# Side-chain replacements in an antibody Fv designed against a Moorena transposase

The target is an IS200/IS605 family transposase from an unclassified Moorena.

Target sequence: MARQLNRHAHSVTALSVHMVFVTKYRHACITDDMLKRIREIIAKMCLKRGCILMDCQTDLGKRDHIHLLIDKHPNISESELAMALKTITSREIRKEFAQYLKQFYWKPVFWKRGYCAVSAGGASLDKLKEYMEAQGNAD

Starting Fv, with heavy (HC) and light (LC) chains each numbered sequentially: VH: QVQLVQSGAEVKKPGASVKVSCKASGYTDDDSAMHWVRQAPGQGLEWMGYIVLKSGKTKYNEKFKGKATMTSDTSASTAYMELSSLRSDDTAVYYCARGTDDSRSFAYWGQGTTVTVSS VL: DIVMTQSPSTLSASVGDRVTITCKASQSIDGHLAWYQQKPGKAPKLLISDRGRLQSGVPSRFSGSGSGTEFTLTISSLQPDDFATYFCQQVVLVTTTFGQGTKLEIK

Here is the predicted structure of the unmutated complex.
């Protein structure tokens, strides 16, 4: 699961972080081709910052969010990383999939505002579940 | 508070045109779409299309292309819908409606404008 | 386009009854369905927004359920104020569509 960023850096400790990005209005619009592009973009952005994208999935029954697992360099702000990832993926996905996305969006948006990021672990997974439920309930 | 206030009732002859207005107040986001909905007497709700107030971008239900023309005046926070070449079956109540930043459900409705087409 | 089909078209019921109204979508709309109440001479009122959220000020006897293609609006114990016409709407596409309506009448 987690790739050995710690081993490659020898003296650098990576932090495993779970992040969730939710589509604006929670539309179930994330296709397999779109997810492939999202993975490519995020993996590249992570490498440039000394981080490693370990996993990027959508819930196949919902397709209204992505779940990221990132071995984050401890010197990188997780909030700054999340905002950069959202900004760039939103821009590129809206450009590359414009014809498909226009059925769902009449303005230049893709992700819902905000994000959830928690450290990996059992308690962290519970917090992710609460975040996902609040997003559905908060509308 | 968000309010949508529409222009008053209109009586027109066949062949005429009518322009209905919908003024929004209490909104800070002009990127939102204003939708128009028709309801003929005793009938259901029929979506006609939308206009994005700020950009003037429109999308029409195919049924109303050539019949309805939507425009906006962003400085007045007002959307307009013009119906051309009126026929008796254009007699209906016309509503404007819109969602919120986080929901596309129509949380806000105008009071409706009755357009009557009779000779 | 997504066709929304409501049933029944007319429903007769008494105060205190439990009532359900069904809405079917011609394709999956992933919970992006809204419910409206409309009384004669008045604009529709949003009862339940997409993903089943009950609107502020709407009595808790109203509830929405369903996902995918089949949805229900339930009124657990009818009150006199609830006799009206009800509409569903898909809000998944920018080309939104309404069901044909269900008129709820006094028996």
């Amino acid at each position: 699961m987690a790739r050995q960023l710690n081993r490659h850096a020898h003296s650098v400790t990576a932090l495993s972080v779970h992040m969730v990005f939710v589509t604006k209005y929670r539309h179930a619009c994330i296709t397999d081709d779109m997810l492939k592009r999202i993975r490519e973009i995020i993996a590249k952005m992570c490498l440039k910052r000394g981080c490693i994208l370990m996993d990027c999935q959508t819930d196949l029954g919902k397709r209204d969010h992505i779940h990221l697992l990132i071995d984050k360099h401890p010197n990188i702000s997780e909030s700054e990383l999340a905002m950069a990832l959202k900004t760039i993926t939103s821009r590129e996905i809206r450009k590359e999939f414009a014809q498909y996305l226009k059925q769902f969006y009449w303005k230049p948006v893709f992700w819902k505002r905000g994000y959830c990021a928690v450290s990996a672990g059992g308690a962290s997974l519970d917090k992710l579940k609460e975040y996902m439920e609040a997003q559905g309930n908060a509308d | 508070q968000v309010q949508l206030v529409q222009s008053g009732a209109e009586v027109k002859k066949p062949g005429a045109s009518v322009k209905v207005s919908c003024k929004a107040s209490g909104y800070t986001d002009d990127d939102s779409a204003m939708h128009w909905v028709r309801q003929a007497p005793g009938q259901g709700l029929e979506w006609m299309g939308y206009i994005v107030l700020k950009s003037g971008k429109t999308k029409y239900n195919e049924k109303f292309k050539g019949k309805a023309t939507m425009t906006s005046d962003t400085s007045a926070s007002t959307a307009y819908m013009e119906l051309s070449s009126l026929r008796s079956d254009d007699t209906a109540v016309y509503y404007c409606a819109r969602g919120t930043d986080d929901s596309r459900s129509f949380a806000y409705w105008g009071q409706g404008t009755t357009v009557t087409v009779s000779s | 386009d997504i066709v929304m089909t409501q049933s029944p078209s007319t429903l007769s019921a008494s105060v205190g009854d439990r009532v359900t109204i069904t809405c079917k979508a011609s394709q999956s709309i992933d919970g992006h369905l809204a419910w409206y109440q409309q009384k004669p001479g008045k604009a529709p009122k949003l009862l339940i927004s997409d993903r089943g959220r009950l609107q502020s000020g709407v009595p808790s006897r109203f509830s929405g359920s369903g996902s995918g293609t089949e949805f229900t609006l339930t009124i657990s114990s009818l009150q006199p104020d609830d006799f009206a016409t009800y509409f569903c709407q898909q809000v998944v596409l920018v080309t939104t569509t309404f069901g044909q309506g269900t008129k709820l009448e006094i028996k």

All structures here, and all judgments of whether a replacement strengthens, weakens or maintains binding, come from computation rather than measurement.

## 1. HC p.Asp31Pro

This CDR-H1 replacement gives a large predicted loss against the starting design, which remains the template, the best design so far. HC Asp31 only grazes target Trp106 and Lys107, yet the mutant cannot be placed reliably on the target. Proline restricts the backbone and removes its amide hydrogen, so it may distort the loop.

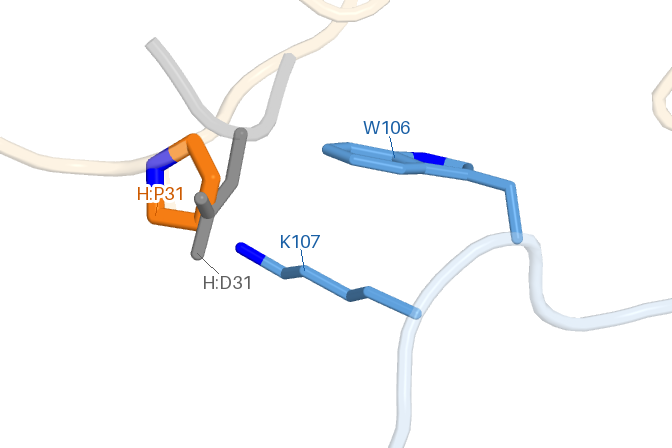
HC p.Asp31Pro beside target Trp106 and Lys107, with the old side chain gray, the new one orange and target residues blue. Each close-up shows one of several predicted models, with close polar atoms joined by dashes; a bond that most other predictions lack is treated as absent in the text.

## 2. HC p.Ser103Lys

Predicted affinity is far lower with lysine at this CDR-H3 position. The serine makes marginal contact with target Tyr25, and the mutant has no dependable binding geometry. A long, positive side chain may be unwelcome beside a target loop that already carries Lys24 and Arg26. Serine stays.

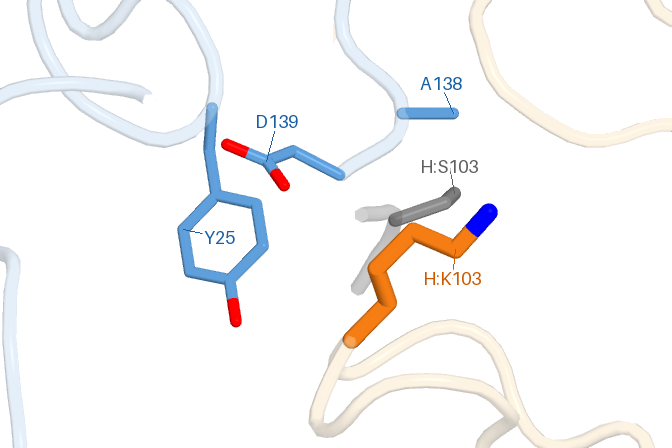
HC p.Ser103Lys with target Tyr25, Ala138 and Asp139.

## 3. HC p.Arg104Asn + LC p.Ser49Thr + LC p.Leu93Arg

Together these replacements bring a predicted gain, and all three enter the template. In CDR-H3, Arg104 lies against target Tyr25 and Trp106 and hydrogen-bonds to target His27 and the Phe104 backbone; asparagine keeps only the Tyr25 contact. In CDR-L3, Arg93 preserves leucine's packing against target Gln103 and Phe104 and adds a hydrogen bond to Gln103. LC position 49, in the framework, makes no lasting target contact with either side chain.

Elsewhere, HC His35 loses its packing with target Trp106, and LC Val92 with target Phe104. The new hydrogen bond, or the removal of a positive charge near a basic loop, might outweigh these losses, but no single replacement can be credited.

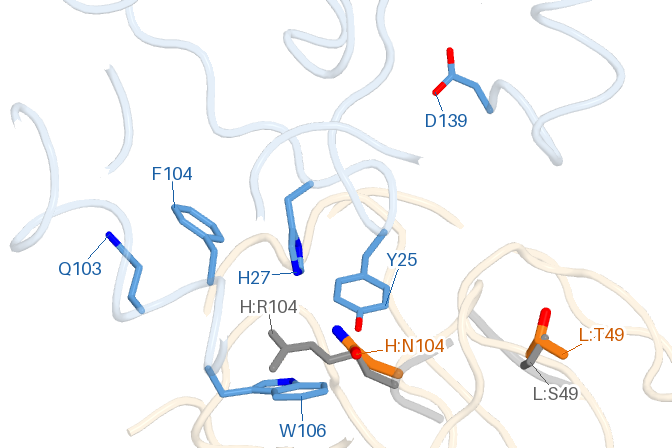
HC p.Arg104Asn + LC p.Ser49Thr with target residues including Tyr25, His27, Phe104 and Trp106.

## 4. LC p.His32Ala

Alanine at this CDR-L1 site is predicted to be very harmful and is not retained. The histidine hydrogen-bonds to the backbone of target Arg26 and rests against target His27, whereas alanine holds neither. LC Arg51 also stops packing against Arg26. LC Val92 regains its contact with target Phe104, but this apparently cannot compensate.

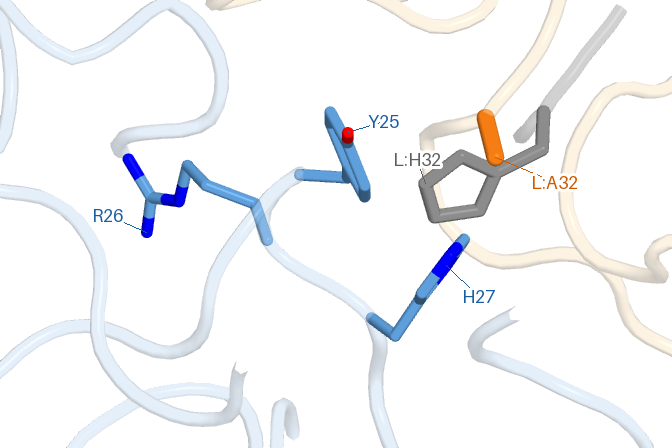
LC p.His32Ala with target Tyr25, Arg26 and His27.

## 5. LC p.Val94Gly

A large predicted loss follows this CDR-L3 replacement, so valine stays. LC Val94 forms a backbone-to-backbone hydrogen bond with target Gln103 and packs along Gln103, Phe104 and Tyr105. The mutant yields no trustworthy complex. Glycine could in principle make the same bond, which suggests that the branched side chain matters, both as a packing surface and as a restraint on the loop.

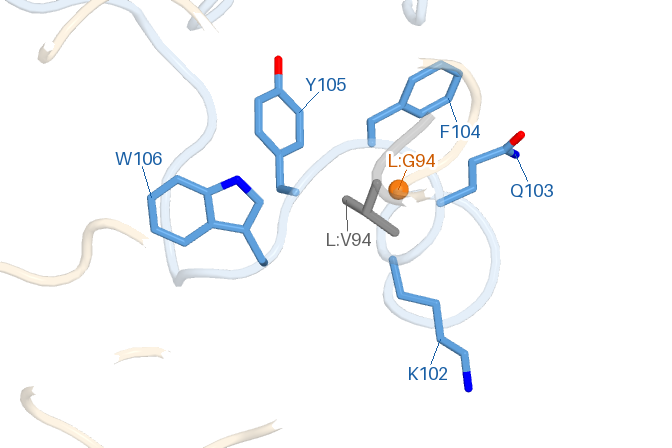
LC p.Val94Gly superposed on the template's pose, with target Lys102 through Trp106.

## 6. HC p.Asn104Met

Predicted affinity is higher with methionine, and this mutant becomes the template. Where asparagine reaches only target Tyr25 from CDR-H3, methionine contacts Tyr25, His27 and Trp106. Its flexible, nonpolar side chain plausibly suits these aromatic rings, recovering much of the original arginine's reach without the charge.

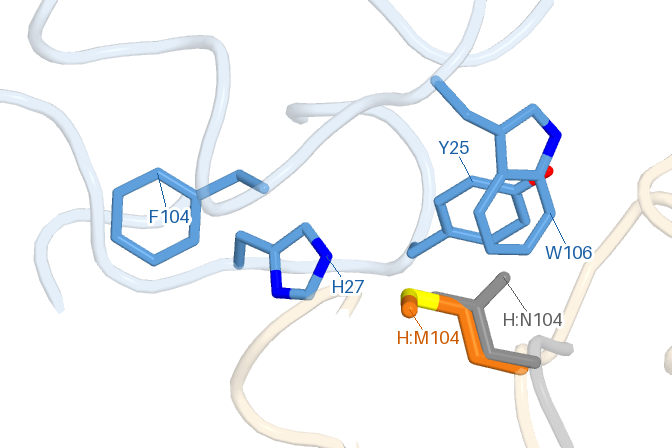
HC p.Asn104Met with target Tyr25, His27, Phe104 and Trp106.

## 7. LC p.Arg93Gln

Glutamine here lowers predicted affinity sharply, and the template keeps arginine. In CDR-L3, Arg93 both hydrogen-bonds to target Gln103 and lies against it; the mutant's placement is uncertain. Glutamine can also donate hydrogen bonds, but it may offer neither the reach of arginine nor the nonpolar surface of the original leucine.

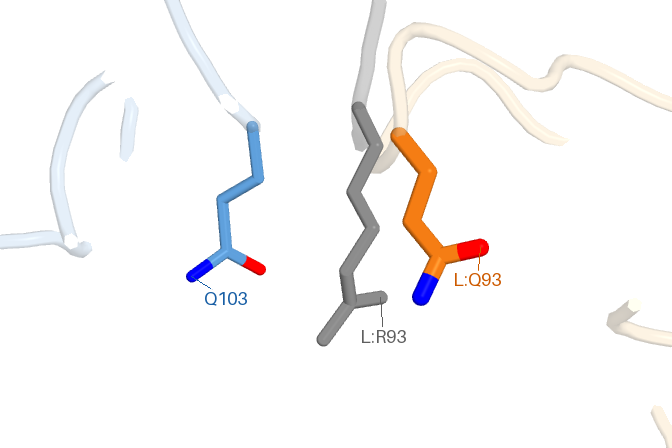
LC p.Arg93Gln overlaid on the template's pose, beside target Gln103.

## 8. HC p.Asp101Glu

This CDR-H3 replacement produces a large predicted loss and is dropped. HC Asp101 holds target Lys24 through a salt bridge and a backbone hydrogen bond. Glutamate preserves the charge, yet no reliable arrangement emerges. Its extra methylene may prevent both interactions from forming together.

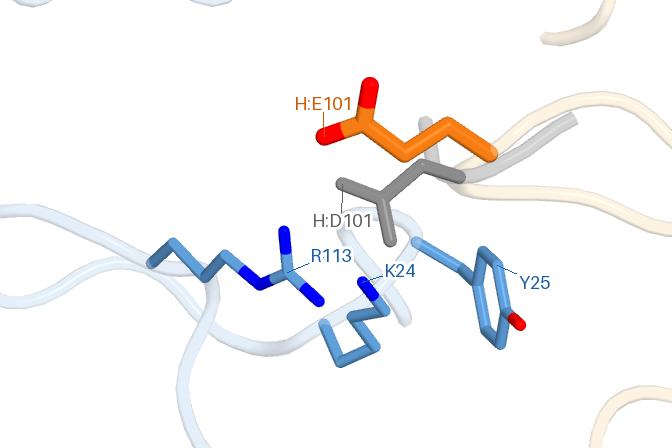
HC p.Asp101Glu superposed on the template's pose, with target Lys24, Tyr25 and Arg113.

## 9. LC p.His32Gln

Glutamine is predicted to be harmful, so histidine remains. The new side chain keeps the hydrogen bond to the target's Arg26 backbone and adds others to the Tyr25 backbone and His27. However, LC Arg51 loses its packing against Arg26, along with the close approach of their like charges. Extra hydrogen bonds need not improve a design, and here the lost packing may matter more.

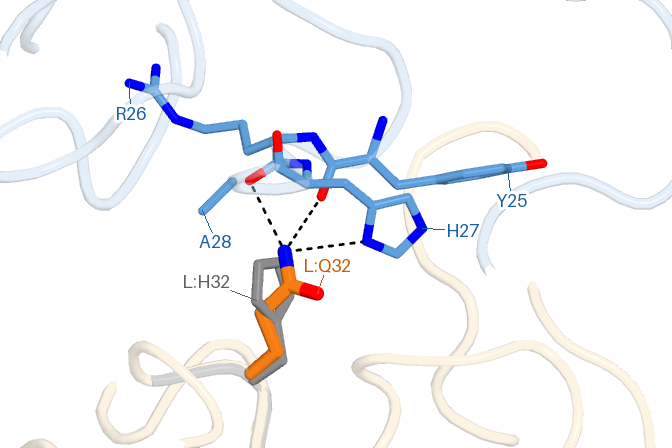
LC p.His32Gln with target Tyr25 through Ala28.

## 10. HC p.Ser32Phe

Predicted affinity is much lower for this CDR-H1 mutant, which is set aside. The serine just brushes target Trp106, and with phenylalanine the Fv finds no well-defined position. Although an aromatic ring can stack with tryptophan, there is probably too little room for one here.

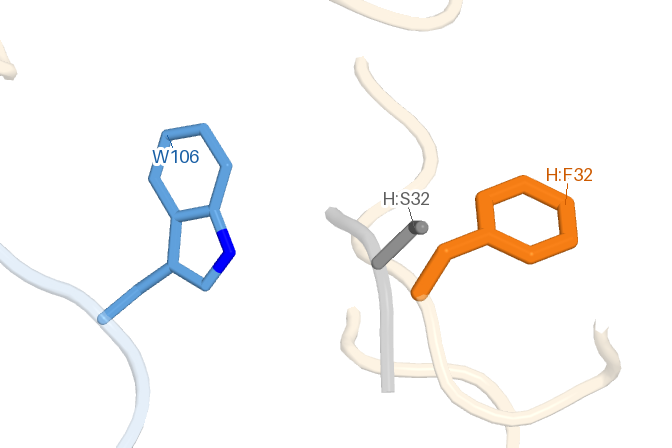
HC p.Ser32Phe overlaid on the template's pose, beside target Trp106.

## 11. HC p.Val52Asn

This CDR-H2 replacement is predicted to be very harmful, leaving the template unchanged. HC Val52 sits against target Trp106, while the mutant cannot be positioned with confidence. Asparagine is similar in size but polar, and burying its amide against the indole ring would probably cost hydration without supplying a good bonding partner.

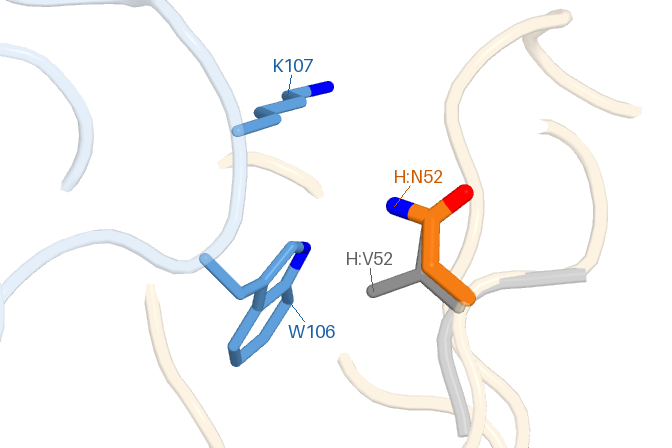
HC p.Val52Asn superposed on the template's pose, with target Trp106 and Lys107.

## 12. LC p.His32Asn

Asparagine causes a large predicted loss and is not kept. It hydrogen-bonds to target His27 instead of the Arg26 backbone, the Fv shifts, and LC Arg51 again parts from Arg26. Alanine and asparagine both forfeit the backbone bond and show large predicted losses, whereas glutamine keeps it and suffers less. That bond therefore appears to help position CDR-L1.

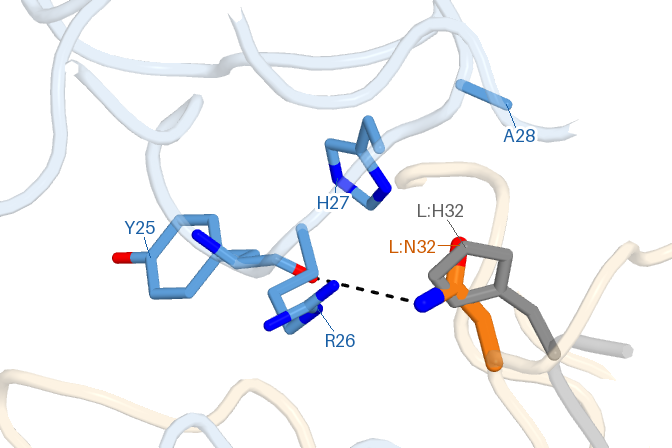
LC p.His32Asn with target Tyr25 through Ala28.

## 13. HC p.Asp102Gly + LC p.Asp50Ser + LC p.Arg53Ser

Predicted affinity is lower for this combination, and none of it is carried forward. In the template, CDR-H3 Asp102 lightly contacts target Tyr25 and Lys112, and CDR-L2 Asp50 skims target Tyr25 and Arg26. LC Arg53 lies near the like-charged Arg26 and against target Gly136.

The mutant is modelled in a different pose: HC Gly102 forms a backbone-to-backbone hydrogen bond with target Asp55, LC Ser50 also bonds to Asp55, and LC Ser53 grazes target Leu60. Removing two acidic groups may weaken attraction to the original basic site, although the individual effects cannot be separated.

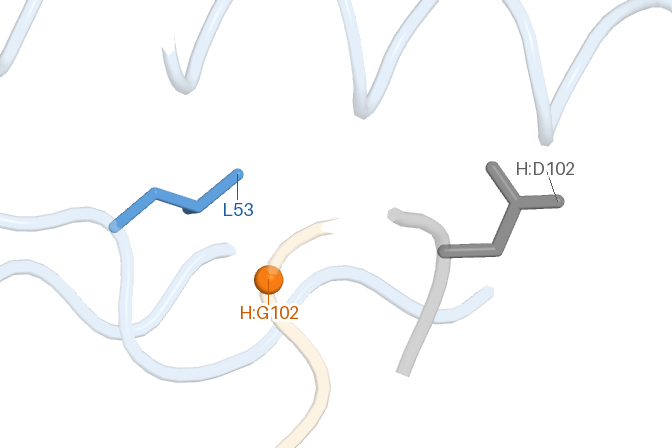
HC p.Asp102Gly with target Leu53, the template laid onto the mutant's pose.

## 14. LC p.Asp30Leu

The outcome of this CDR-L1 replacement is a predicted loss, and aspartate stays. LC Asp30 packs against target Ala28, whereas leucine only brushes Ala28 and Asp139. The added hydrophobic surface seems to find nothing to bury itself against.

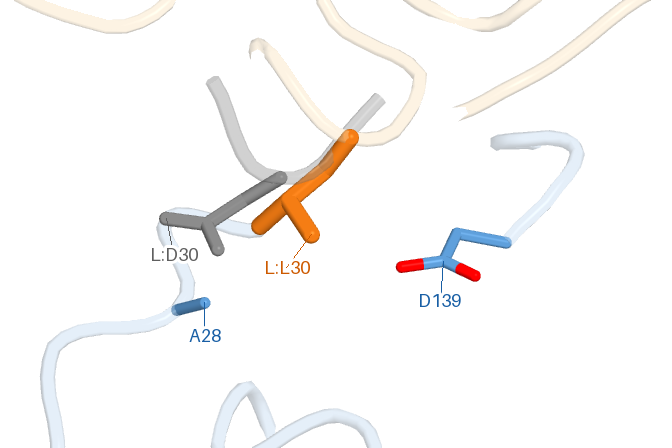
LC p.Asp30Leu with target Ala28 and Asp139.

## 15. HC p.Ser32Phe + HC p.Lys54Gly + LC p.Thr95Ser

This mutant has far lower predicted affinity and is discarded. HC Ser32 is at the fringe of target Trp106, while HC Lys54 in CDR-H2 and LC Thr95 in CDR-L3 have no persistent target contacts. No credible complex emerges after the replacements. Phenylalanine alone gives a large predicted loss in mutant 10, so it could suffice here; the other two fail to rescue it.

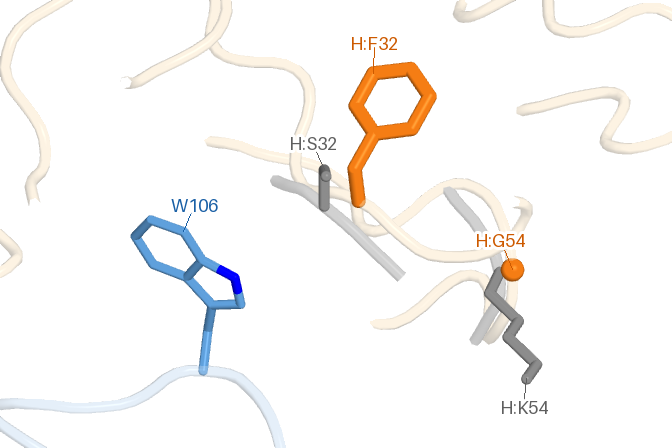
HC p.Ser32Phe + HC p.Lys54Gly overlaid on the template's pose, with target Trp106.

## 16. HC p.Ala33Val

Valine at this CDR-H1 position is predicted to be harmful, and alanine is retained. Both side chains lie against target Trp106, and the mutant even gains a hydrogen bond from HC Lys57 to the Trp106 backbone. The contacts do not explain the result, though crowding of the tryptophan is possible.

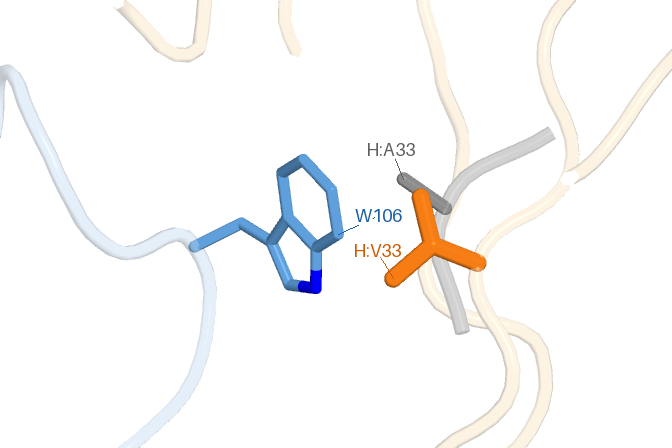
HC p.Ala33Val beside target Trp106.

## 17. LC p.Val92Ala

This CDR-L3 replacement is predicted to be helpful and joins the template. Valine and alanine alike make only glancing contact with target His27 and Phe104, so the contacts offer no explanation. The smaller residue may let the loop settle more easily.

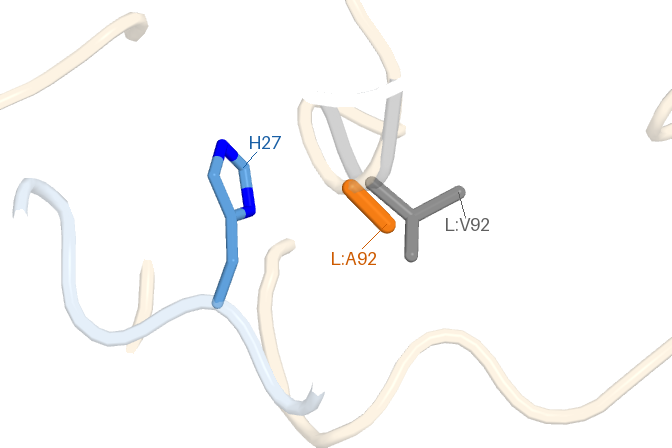
LC p.Val92Ala beside target His27.

## The final design and what the target favors

Mutant 17 is the best design overall, carrying HC p.Arg104Met + LC p.Ser49Thr + LC p.Val92Ala + LC p.Leu93Arg. Its predicted affinity is far higher than that of the starting Fv, and its interface is modelled with moderate confidence.

Final sequence: VH: QVQLVQSGAEVKKPGASVKVSCKASGYTDDDSAMHWVRQAPGQGLEWMGYIVLKSGKTKYNEKFKGKATMTSDTSASTAYMELSSLRSDDTAVYYCARGTDDSMSFAYWGQGTTVTVSS VL: DIVMTQSPSTLSASVGDRVTITCKASQSIDGHLAWYQQKPGKAPKLLITDRGRLQSGVPSRFSGSGSGTEFTLTISSLQPDDFATYFCQQVARVTTTFGQGTKLEIK

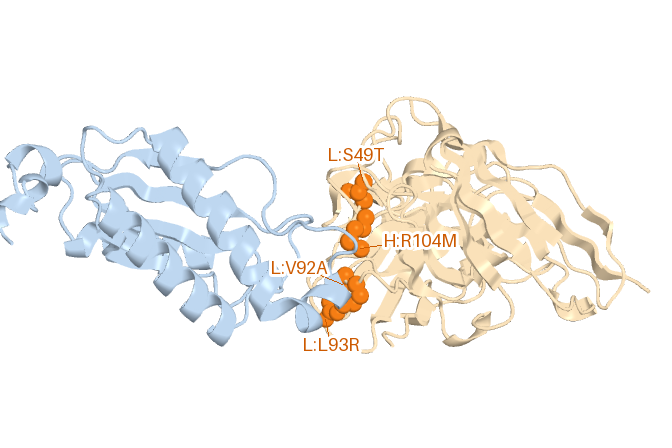
The final complex, with the target pale blue, the Fv pale orange and side chains that differ from the start as orange spheres.

The predictions favor a binder that engages two target segments, Lys24 to Ala28 and Gln103 to Lys107. On the first, they favor a short acidic side chain, HC Asp101, paired with target Lys24 and Arg113. They also favor LC His32 bonded to the target's Arg26 backbone, with LC Arg51 packed against Arg26 and salt-bridged to target Asp64. A long, uncharged HC Met104 bridges the aromatic residues of both segments.

On the second segment, target Trp106 is met by small HC Ala33, aromatic HC Tyr50 and nonpolar HC Val52. LC Arg93 and branched LC Val94 supply hydrogen bonds and packing around target Gln103 and Phe104, with alanine preferred to valine at LC position 92.

The predictions disfavor proline at HC position 31, added bulk at HC positions 32 and 33, an amide at HC position 52, lysine at HC position 103, leucine at LC position 30 and glycine at LC position 94. They also caution against treating similar side chains as interchangeable, since neither preserving the charge of HC Asp101 nor adding hydrogen bonds in place of LC His32 maintains predicted affinity.